Q: What kind of surface does the binder cover on odorant binding protein C19 from Tenebrionidae?

A: A mostly helical one, mixing aromatic, aliphatic and charged side chains. The structures and binding effects discussed here all come from computation, not measurement.

Q: The target's sequence is: MSKTVFIFVIFFYLDFYATGDESVYLSNHEACVKLSGVDETLLETIYEGDVFEDMKFKTYIHCFFKKSGFQDENGVMHFDAIKSSFHKDFSQTENIDKTITECEEKKLNGESALETAFLHFKCFMGEL

The starting minibinder, our first reference, is: DLERIVRTFRRRLREAENAEEIRRAVRDFLRRLRRFLRRSRGGSRRERERIRRIAYSVFYDLRIVFAIRVLARRR

Predicted structure:
């Protein structure tokens, strides 16, 4: 009786653990949508290359970068952290690393941490 | 079944070598997820909302968007 329950609990826990990486980004996304008020349906269009200049979208990007460790509390970008995050989950990282380095070399600085984050987002998207 | 859909998507993303493969993986993931949601209409509102949030968090991983754009530009 207790052995069967243990097996189900262990199996369920292992299944949950196997998908836990996505739940980290789920928490970041949910928190940043709530903080920014951005329309989630607009975010679906970024896969088509859309870049939005509105403040709610910029706030979402800044929030996501901070929570993901890409930008610190002083607005400083952490390019090694960005590269490392790709290395965990993608096999084709050479061109990604190159793009991140090229954006680092541009020395992009906005008037605020929020604008700095948005400038780097645009650079990564190839819109600068 | 949801676990399998997510696991398949993550594997295809990790193995993708170009933007088209990533776009196809995203499209297939969304198709399978929408089908799963239709079959799960008898589930609780909380369960359906959790599934929706999982879909959006995977879909809104900004690294995926960056990878698509970078690999589409690879020259």
């Amino acid at each position: 009786m207790s052995k069967t329950v243990f097996i189900f609990v262990i199996f369920f826990y292992l299944d949950f653990y196997a998908t836990g990486d996505e739940s980290v980004y789920l928490s970041n996304h949910e928190a940043c949508v709530k903080l920014s008020g951005v329309d989630e349906t607009l975010l679906e269009t970024i896969y088509e290359g859309d870049v939005f200049e509105d403040m709610k979208f910029k706030t979402y990007i800044h929030c996501f970068f901070k929570k993901s460790g890409f930008q610190d509390e002083n607005g400083v970008m952490h390019f090694d952290a960005i590269k490392s995050s790709f290395h965990k989950d993608f096999s084709q990282t050479e061109n990604i690393d190159k793009t991140i380095t090229e954006c680092e070399e541009k020395k992009l600085n906005g008037e605020s941490a929020l604008e700095t984050a948005f400038l780097h987002f645009k650079c990564f998207m190839g819109e600068l | 079944d949801l676990e399998r859909i997510v696991r398949t998507f993550r594997r295809r993303l990790r193995e993708a070598e170009n933007a088209e493969e990533i776009r196809r993986a995203v499209r297939d993931f969304l198709r399978r997820l929408r089908r799963f949601l239709r079959r799960s209409r008898g589930g609780s509102r909380r369960e359906r909302e959790r599934i929706r949030r999982i879909a959006y968090s995977v879909f809104y991983d900004l690294r995926i968007v960056f990878a698509i754009r970078v690999l589409a530009r690879r020259r």

What happens with proline in place of its Glu3 and asparagine in place of its Phe59?

A: The start has no reliable pose, so neither residue has known partners. Computed binding stays level, the pose remains uncertain, and neither change is kept.

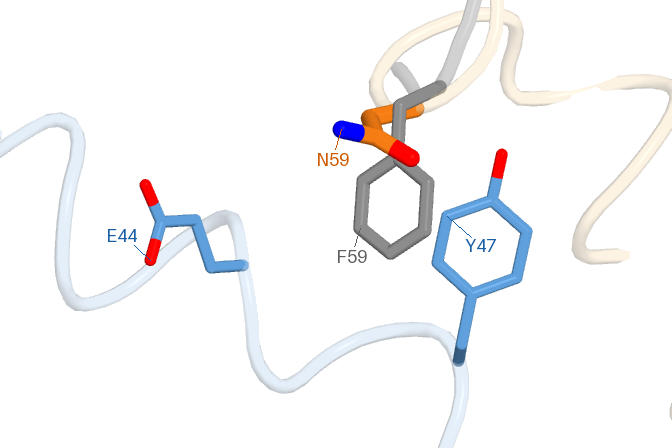
Asparagine in place of Phe59, with target Glu44 and Tyr47; close-ups show old side chains gray, new ones orange and target residues blue. These views use one predicted model apiece and draw its polar contacts as dashes; the text follows the consensus of the predictions, so the two can differ.

Q: And tyrosine in place of Arg50, whose partners are also unknown?

A: Computed binding goes up, making this the reference. A pose emerges, but Tyr50 has no consistent target partner, so contacts don't explain the gain.

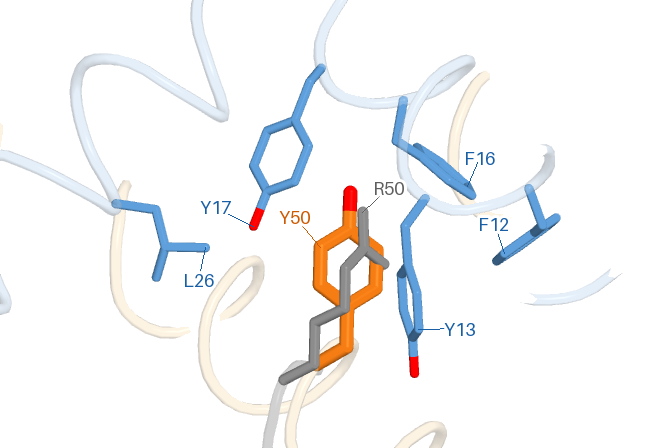
Tyrosine in place of Arg50, with target Phe16, Tyr17 and Leu26.

Q: Phenylalanine in place of Tyr56, with leucine in place of Arg63?

A: Tyr56 grazes target Glu44. Arg63 lies against target Phe70 and Phe86, hydrogen-bonds to Tyr25 and Ser85, and forms a salt bridge with Asp89. The pair is predicted to be very harmful, leaving no reliable pose. Leucine cannot make those polar bonds, a plausible cause.

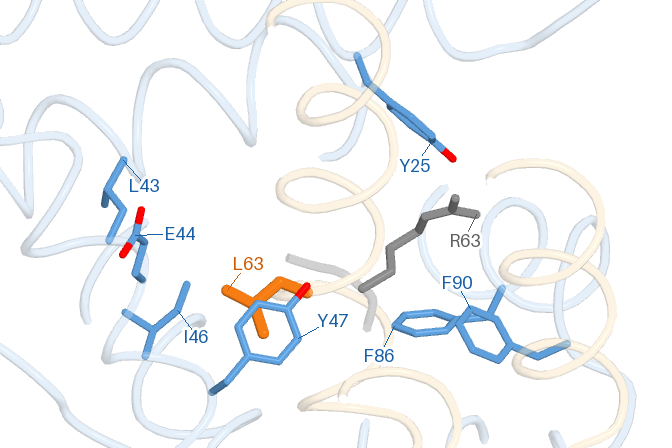
Leucine in place of Arg63, overlaid on the earlier pose, with target Tyr25, Phe86 and Phe90.

Q: Methionine in place of Leu13, isoleucine in place of Val65 and glycine in place of Arg69?

A: Leu13 touches target Phe90, and Val65 touches target Ile46, Tyr47 and Met125. Arg69 bonds to the target's backbone and pairs with its Glu127. Computed binding goes down sharply and the pose becomes uncertain. Glycine forfeits arginine's bonds and may loosen the helix, though no change is isolated.

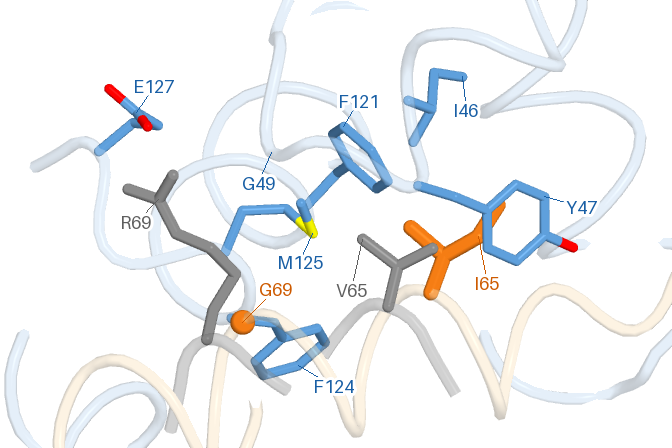
Isoleucine in place of Val65 and glycine in place of Arg69, with target Tyr47, Met125 and Glu127.

Q: Threonine in place of Arg63, leucine in place of Val65 and methionine in place of Phe66?

A: The first two have the partners just described; Phe66 nestles among target Phe65, Phe86, Phe121, Phe124 and Met125. This is a far poorer predicted binder, with no dependable pose. Losing the charge at 63 is again a suspect.

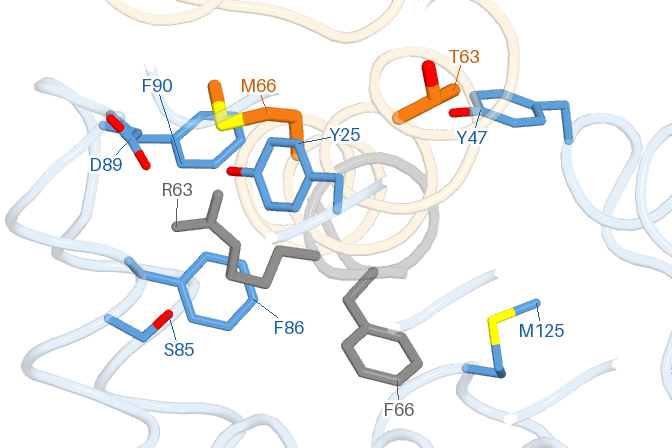
Threonine in place of Arg63 and methionine in place of Phe66, overlaid on the earlier pose, with target Phe86, Asp89 and Met125.

Q: Glutamate in place of Arg46 and isoleucine in place of Val70?

A: Arg46 has no regular partner, while Val70 meets target Asn95, Ile96 and Thr99. Computed binding goes up greatly, and both changes are kept. Glu46 stays free and Ile70 keeps valine's neighbors, perhaps filling the space better. The pose moves, adding bonds from binder Arg14 and Arg73 to the target's backbone.

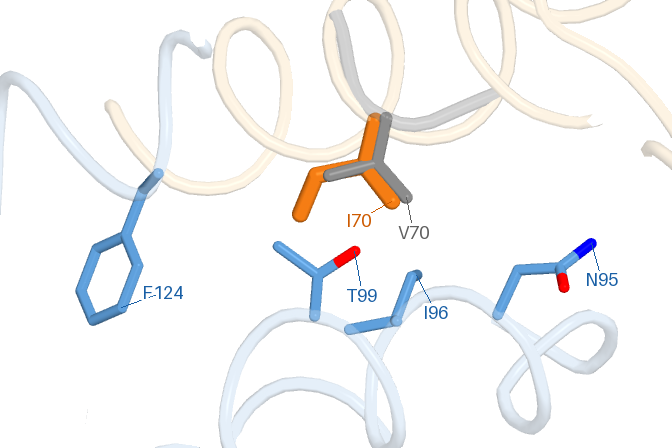
Isoleucine in place of Val70, with target Asn95, Ile96 and Thr99.

Q: Glutamate in place of Tyr60 and tyrosine in place of Val65?

A: The binder's Tyr60 rests on target His29, Leu43 and Glu44; Val65 still meets target Ile46, Tyr47 and Met125. The pair is predicted to be harmful. Tyr65 keeps those contacts, but Glu60 retains only His29 and approaches target Glu40, so lost packing and repulsion may be responsible.

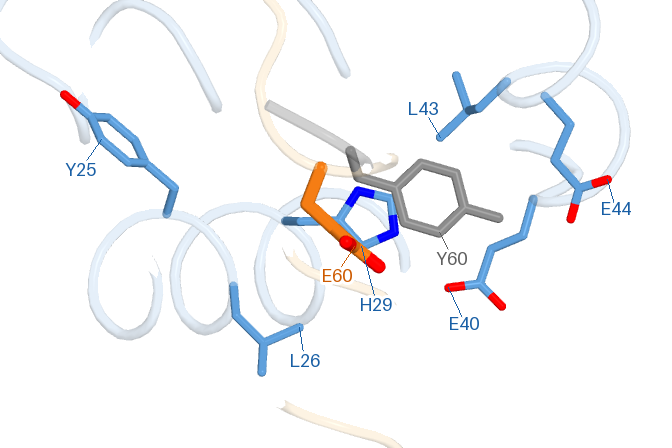
Glutamate in place of Tyr60, with target His29, Glu40, Leu43 and Glu44.

Q: Lysine in place of Arg23 and valine in place of Ile70?

A: Arg23 makes no lasting contact; Ile70 sits against target Asn95, Ile96 and Thr99. The result is a poorer predicted binder. Lys23 is free too, and valine reaches the same residues, possibly less snugly.

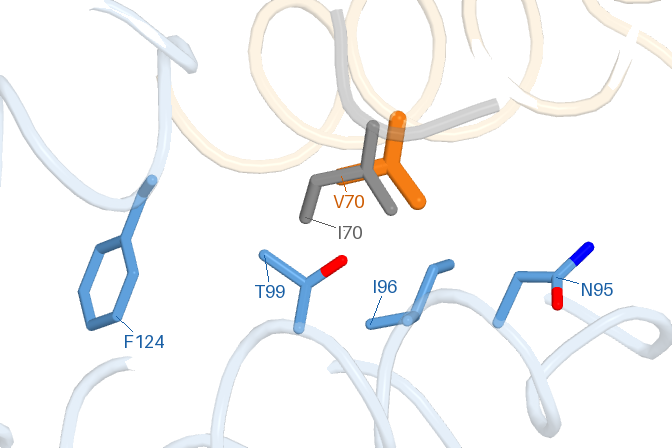
Valine in place of Ile70, with target Asn95, Ile96 and Thr99.

Q: What about alanine in place of that unengaged Arg23, alone?

A: It is predicted to be harmless, and the reference stands. The pose shifts, but alanine finds no partner either. This tolerance suggests valine caused the previous trial's loss.

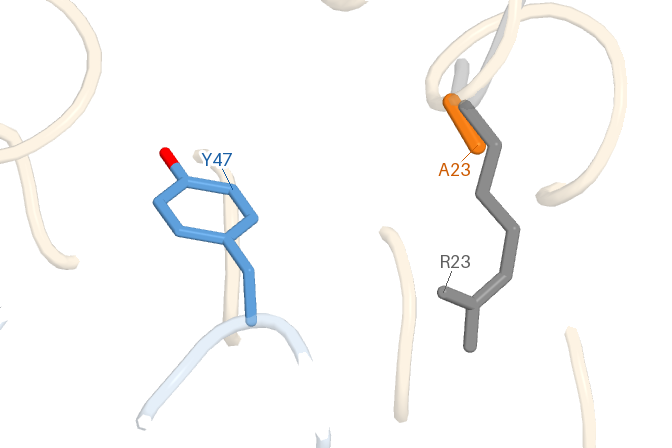
Alanine in place of Arg23, with target Tyr47.

Q: Tyrosine in place of Arg73?

A: Arg73 hydrogen-bonds to the backbone of target Phe124 and Met125. Computed binding goes down. Tyrosine holds no consistent contact, probably because it cannot match arginine's flexible reach toward those carbonyls.

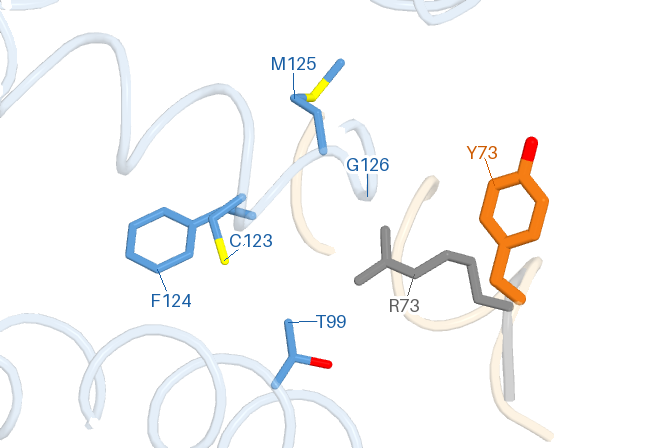
Tyrosine in place of Arg73, with target Phe124, Met125 and Gly126.

Q: Glutamate in place of Arg10, lysine in place of Arg14 and lysine in place of Arg63?

A: Arg10 pairs with target Glu22, Arg14 bonds to the target's backbone around Asp89, and Arg63 bridges to that aspartate's side chain. Together they give a better predicted binder, the new reference. In a shifted pose, Glu10 is free, Lys14 adds target His87 and Phe90, and Lys63 preserves the salt bridge. Lysine may fit this region better, but the credit cannot be divided.

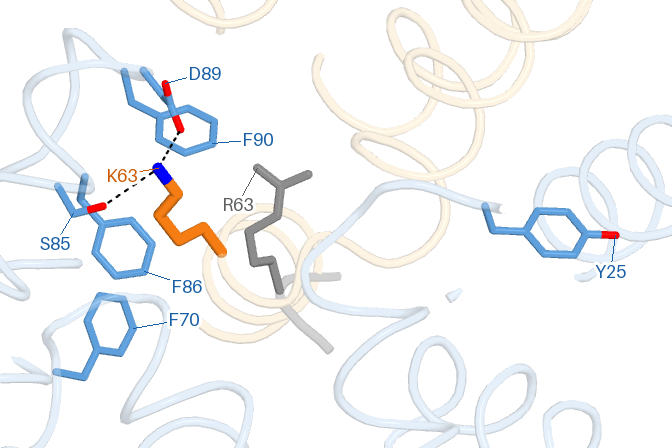
Lysine in place of Arg63, with target Phe70, Ser85, Phe86 and Asp89.

Q: Arginine in place of both Lys14 and Lys63, plus leucine in place of Ile68?

A: The lysines hold the target's Ser85 to Ser91 stretch, and Ile68 leans on target Tyr47. Computed binding goes down steeply, with no trustworthy pose. Both arginines were compatible with a pose earlier, which casts suspicion on leucine's shape without isolating it.

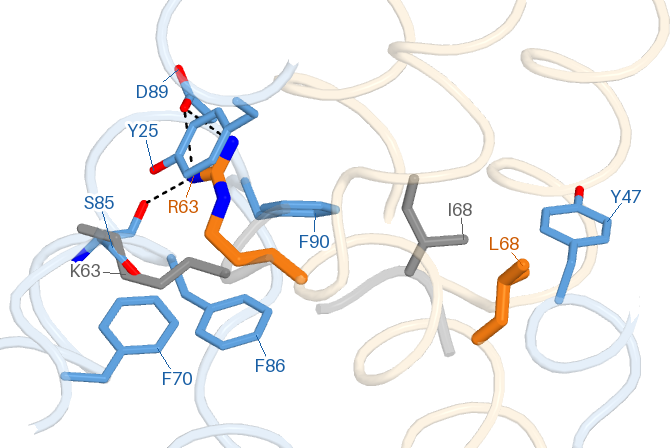
Arginine in place of Lys63 and leucine in place of Ile68, with target Tyr47, Ser85 and Asp89.

Q: Isoleucine in place of both Leu37 and Tyr56, and phenylalanine in place of Tyr60?

A: Leu37 has no fixed partner, Tyr56 brushes target His29, and binder Tyr60 touches target His29 and Leu43. The set is predicted to be harmless but is not kept. Their contacts persist, suggesting the ring at 60 matters more than its hydroxyl.

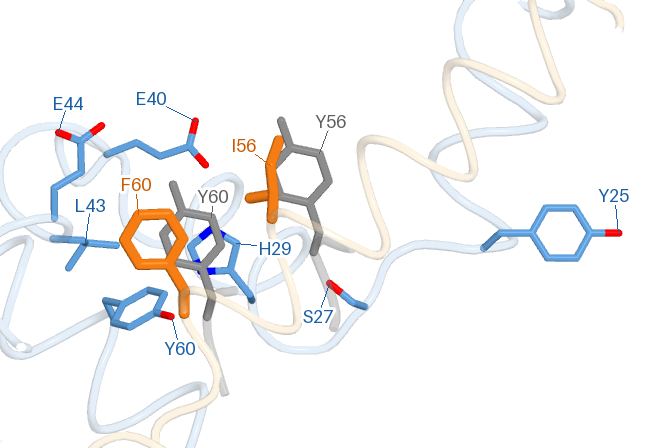
Phenylalanine in place of Tyr60 and isoleucine in place of Tyr56, with target His29 and Leu43.

Q: Valine in place of Leu33 and leucine in place of Ala67?

A: Leu33 lacks a target partner; Ala67 lies against target Phe90. This is a much poorer predicted binder. Leu67 additionally reaches target Ile96, but the pose moves and binder Lys14 loses backbone bonds. The bulk may push the partners apart, though Val33 could also disturb the binder's fold.

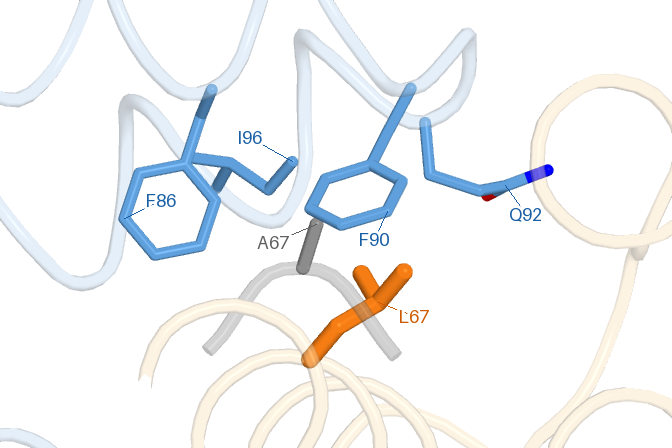
Leucine in place of Ala67, with target Phe90 and Ile96.

Q: Isoleucine in place of Tyr56 and proline in place of Leu62?

A: Tyr56 skims target His29, and Leu62 touches target Phe64. The pair is predicted to be helpful and is carried forward. Ile56 remains peripheral, while Pro62 meets the target's Tyr60, Ile61 and Phe64 in an adjusted pose. Proline often suits a helix's start, as here, and is the likelier contributor.

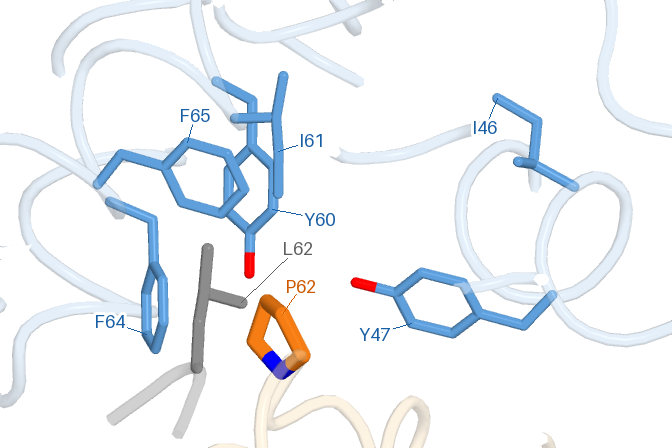
Proline in place of Leu62, with target Tyr60, Ile61 and Phe64.

Q: Methionine in place of Phe66, by itself?

A: Phe66 still occupies the target's phenylalanine-rich pocket. Computed binding barely moves, so the reference stays. Methionine loses target Phe65 but keeps the other pocket contacts, suggesting a flexible hydrophobic chain can serve.

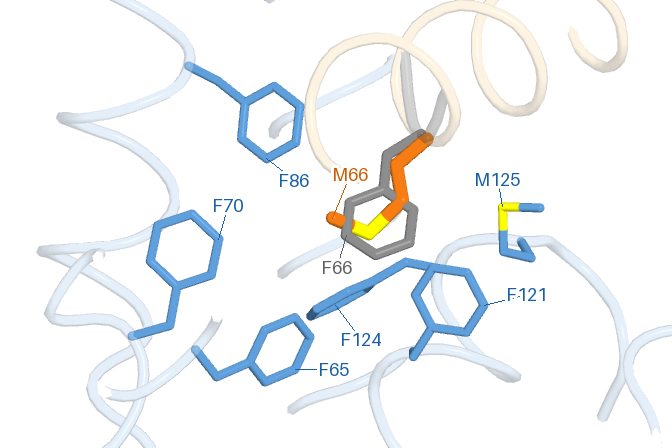
Methionine in place of Phe66, with target Phe65, Phe86, Phe121, Phe124 and Met125.

Q: Histidine in place of Arg53, isoleucine in place of Tyr60 and tyrosine in place of Pro62?

A: Arg53 pairs with target Glu30, binder Tyr60 spans target His29 and Glu40 to Tyr47, and Pro62 tucks against target Ile61 and Phe64. These changes are predicted to be severely harmful, and no clear pose survives. Lost charge, a lost ring or crowding could each contribute.

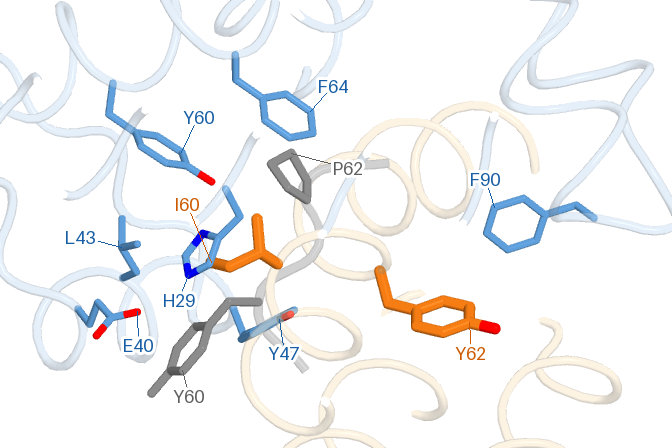
Isoleucine in place of Tyr60 and tyrosine in place of Pro62, with target His29, Tyr47 and Phe64.

Q: Glutamine in place of Val6, phenylalanine in place of Leu13 and asparagine in place of Lys63?

A: Val6 grazes target Val9, Leu13 touches target Phe90, and Lys63 bonds to target Ser85 and Asp89. Computed binding goes down heavily, leaving the pose unresolved. Every variant with a neutral residue at 63 fares this way, although each carries other changes.

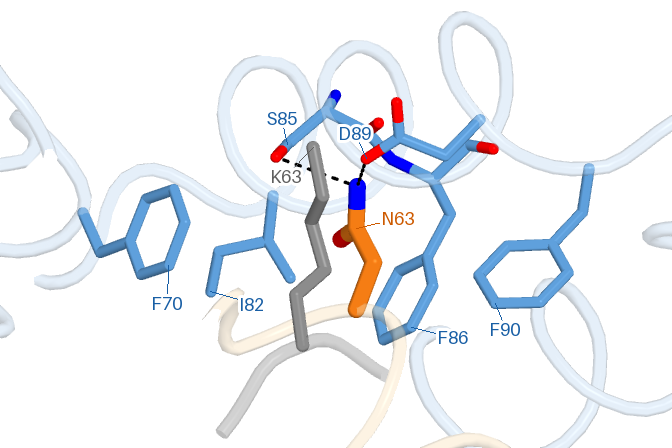
Asparagine in place of Lys63, with target Ser85, Phe86 and Asp89.

Q: Leucine in place of Ile54 and isoleucine in place of Val65?

A: Ile54 has no stable contact; Val65 touches target Tyr47 and Met125. This is a better predicted binder and becomes the reference. Leu54 brushes target Ser23 and Leu26, Ile65 keeps valine's partners, and binder Leu2, Phe9 and Tyr50 gain packing. Either change may improve the fit, and Ile65 now looks an unlikely cause of the earlier loss alongside Gly69.

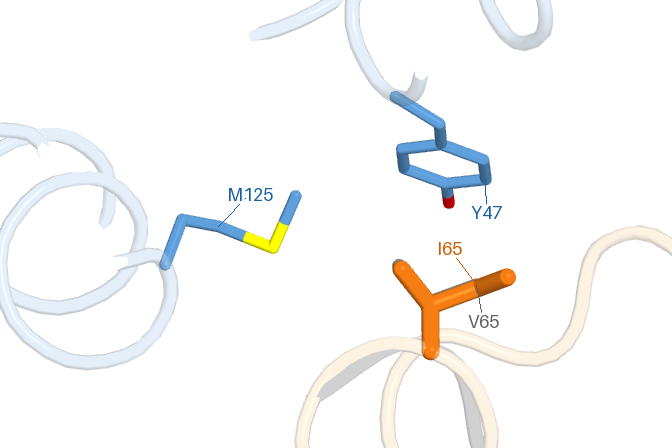
Isoleucine in place of Val65, with target Tyr47 and Met125.

Q: Which design is best overall?

A: That one, a far better predicted binder than the start, with a confidently modelled interface: DLERIVRTFERRLKEAENAEEIRRAVRDFLRRLRRFLRRSRGGSREEREYIRRLAISVFYDPKIIFAIRILARRR

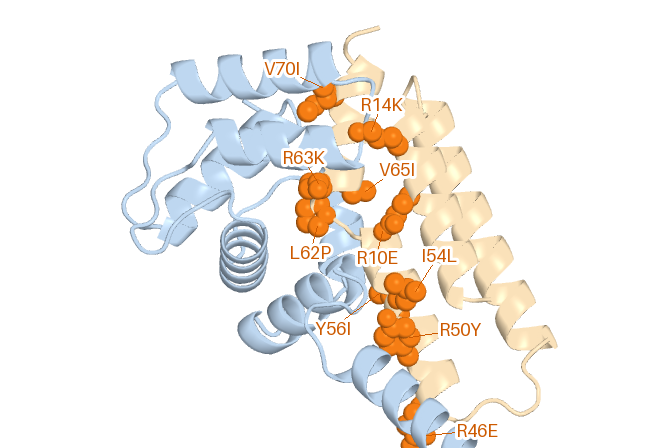
The final complex, with the target pale blue, the binder pale orange and side chains that differ from the start as orange spheres.

Q: What does this target want from a binder?

A: The predictions favor a hydrophobic face on the binder's fourth helix: proline at 62 against target Ile61 and Phe64, isoleucine at 65 against Tyr47 and Met125, phenylalanine or methionine at 66 in the aromatic pocket, a small residue at 67 beside Phe90, and isoleucine at 70 near Ile96. On the third helix, they favor an aromatic ring at 60 over target His29 and Leu43, and tyrosine at 50, which ends up against target Phe16, Tyr17 and Leu26.

Around that face they favor long, positive side chains: lysine at 63 for target Asp89, lysine at 14 and arginine at 73 for the target's backbone, and probably arginine at 53 and 69 for target Glu30 and Glu127. They weigh against tyrosine at 73 and, less certainly because changes came together, against a neutral residue at 63, an acid at 60, bulk at 67, leucine at 68 and glycine at 69.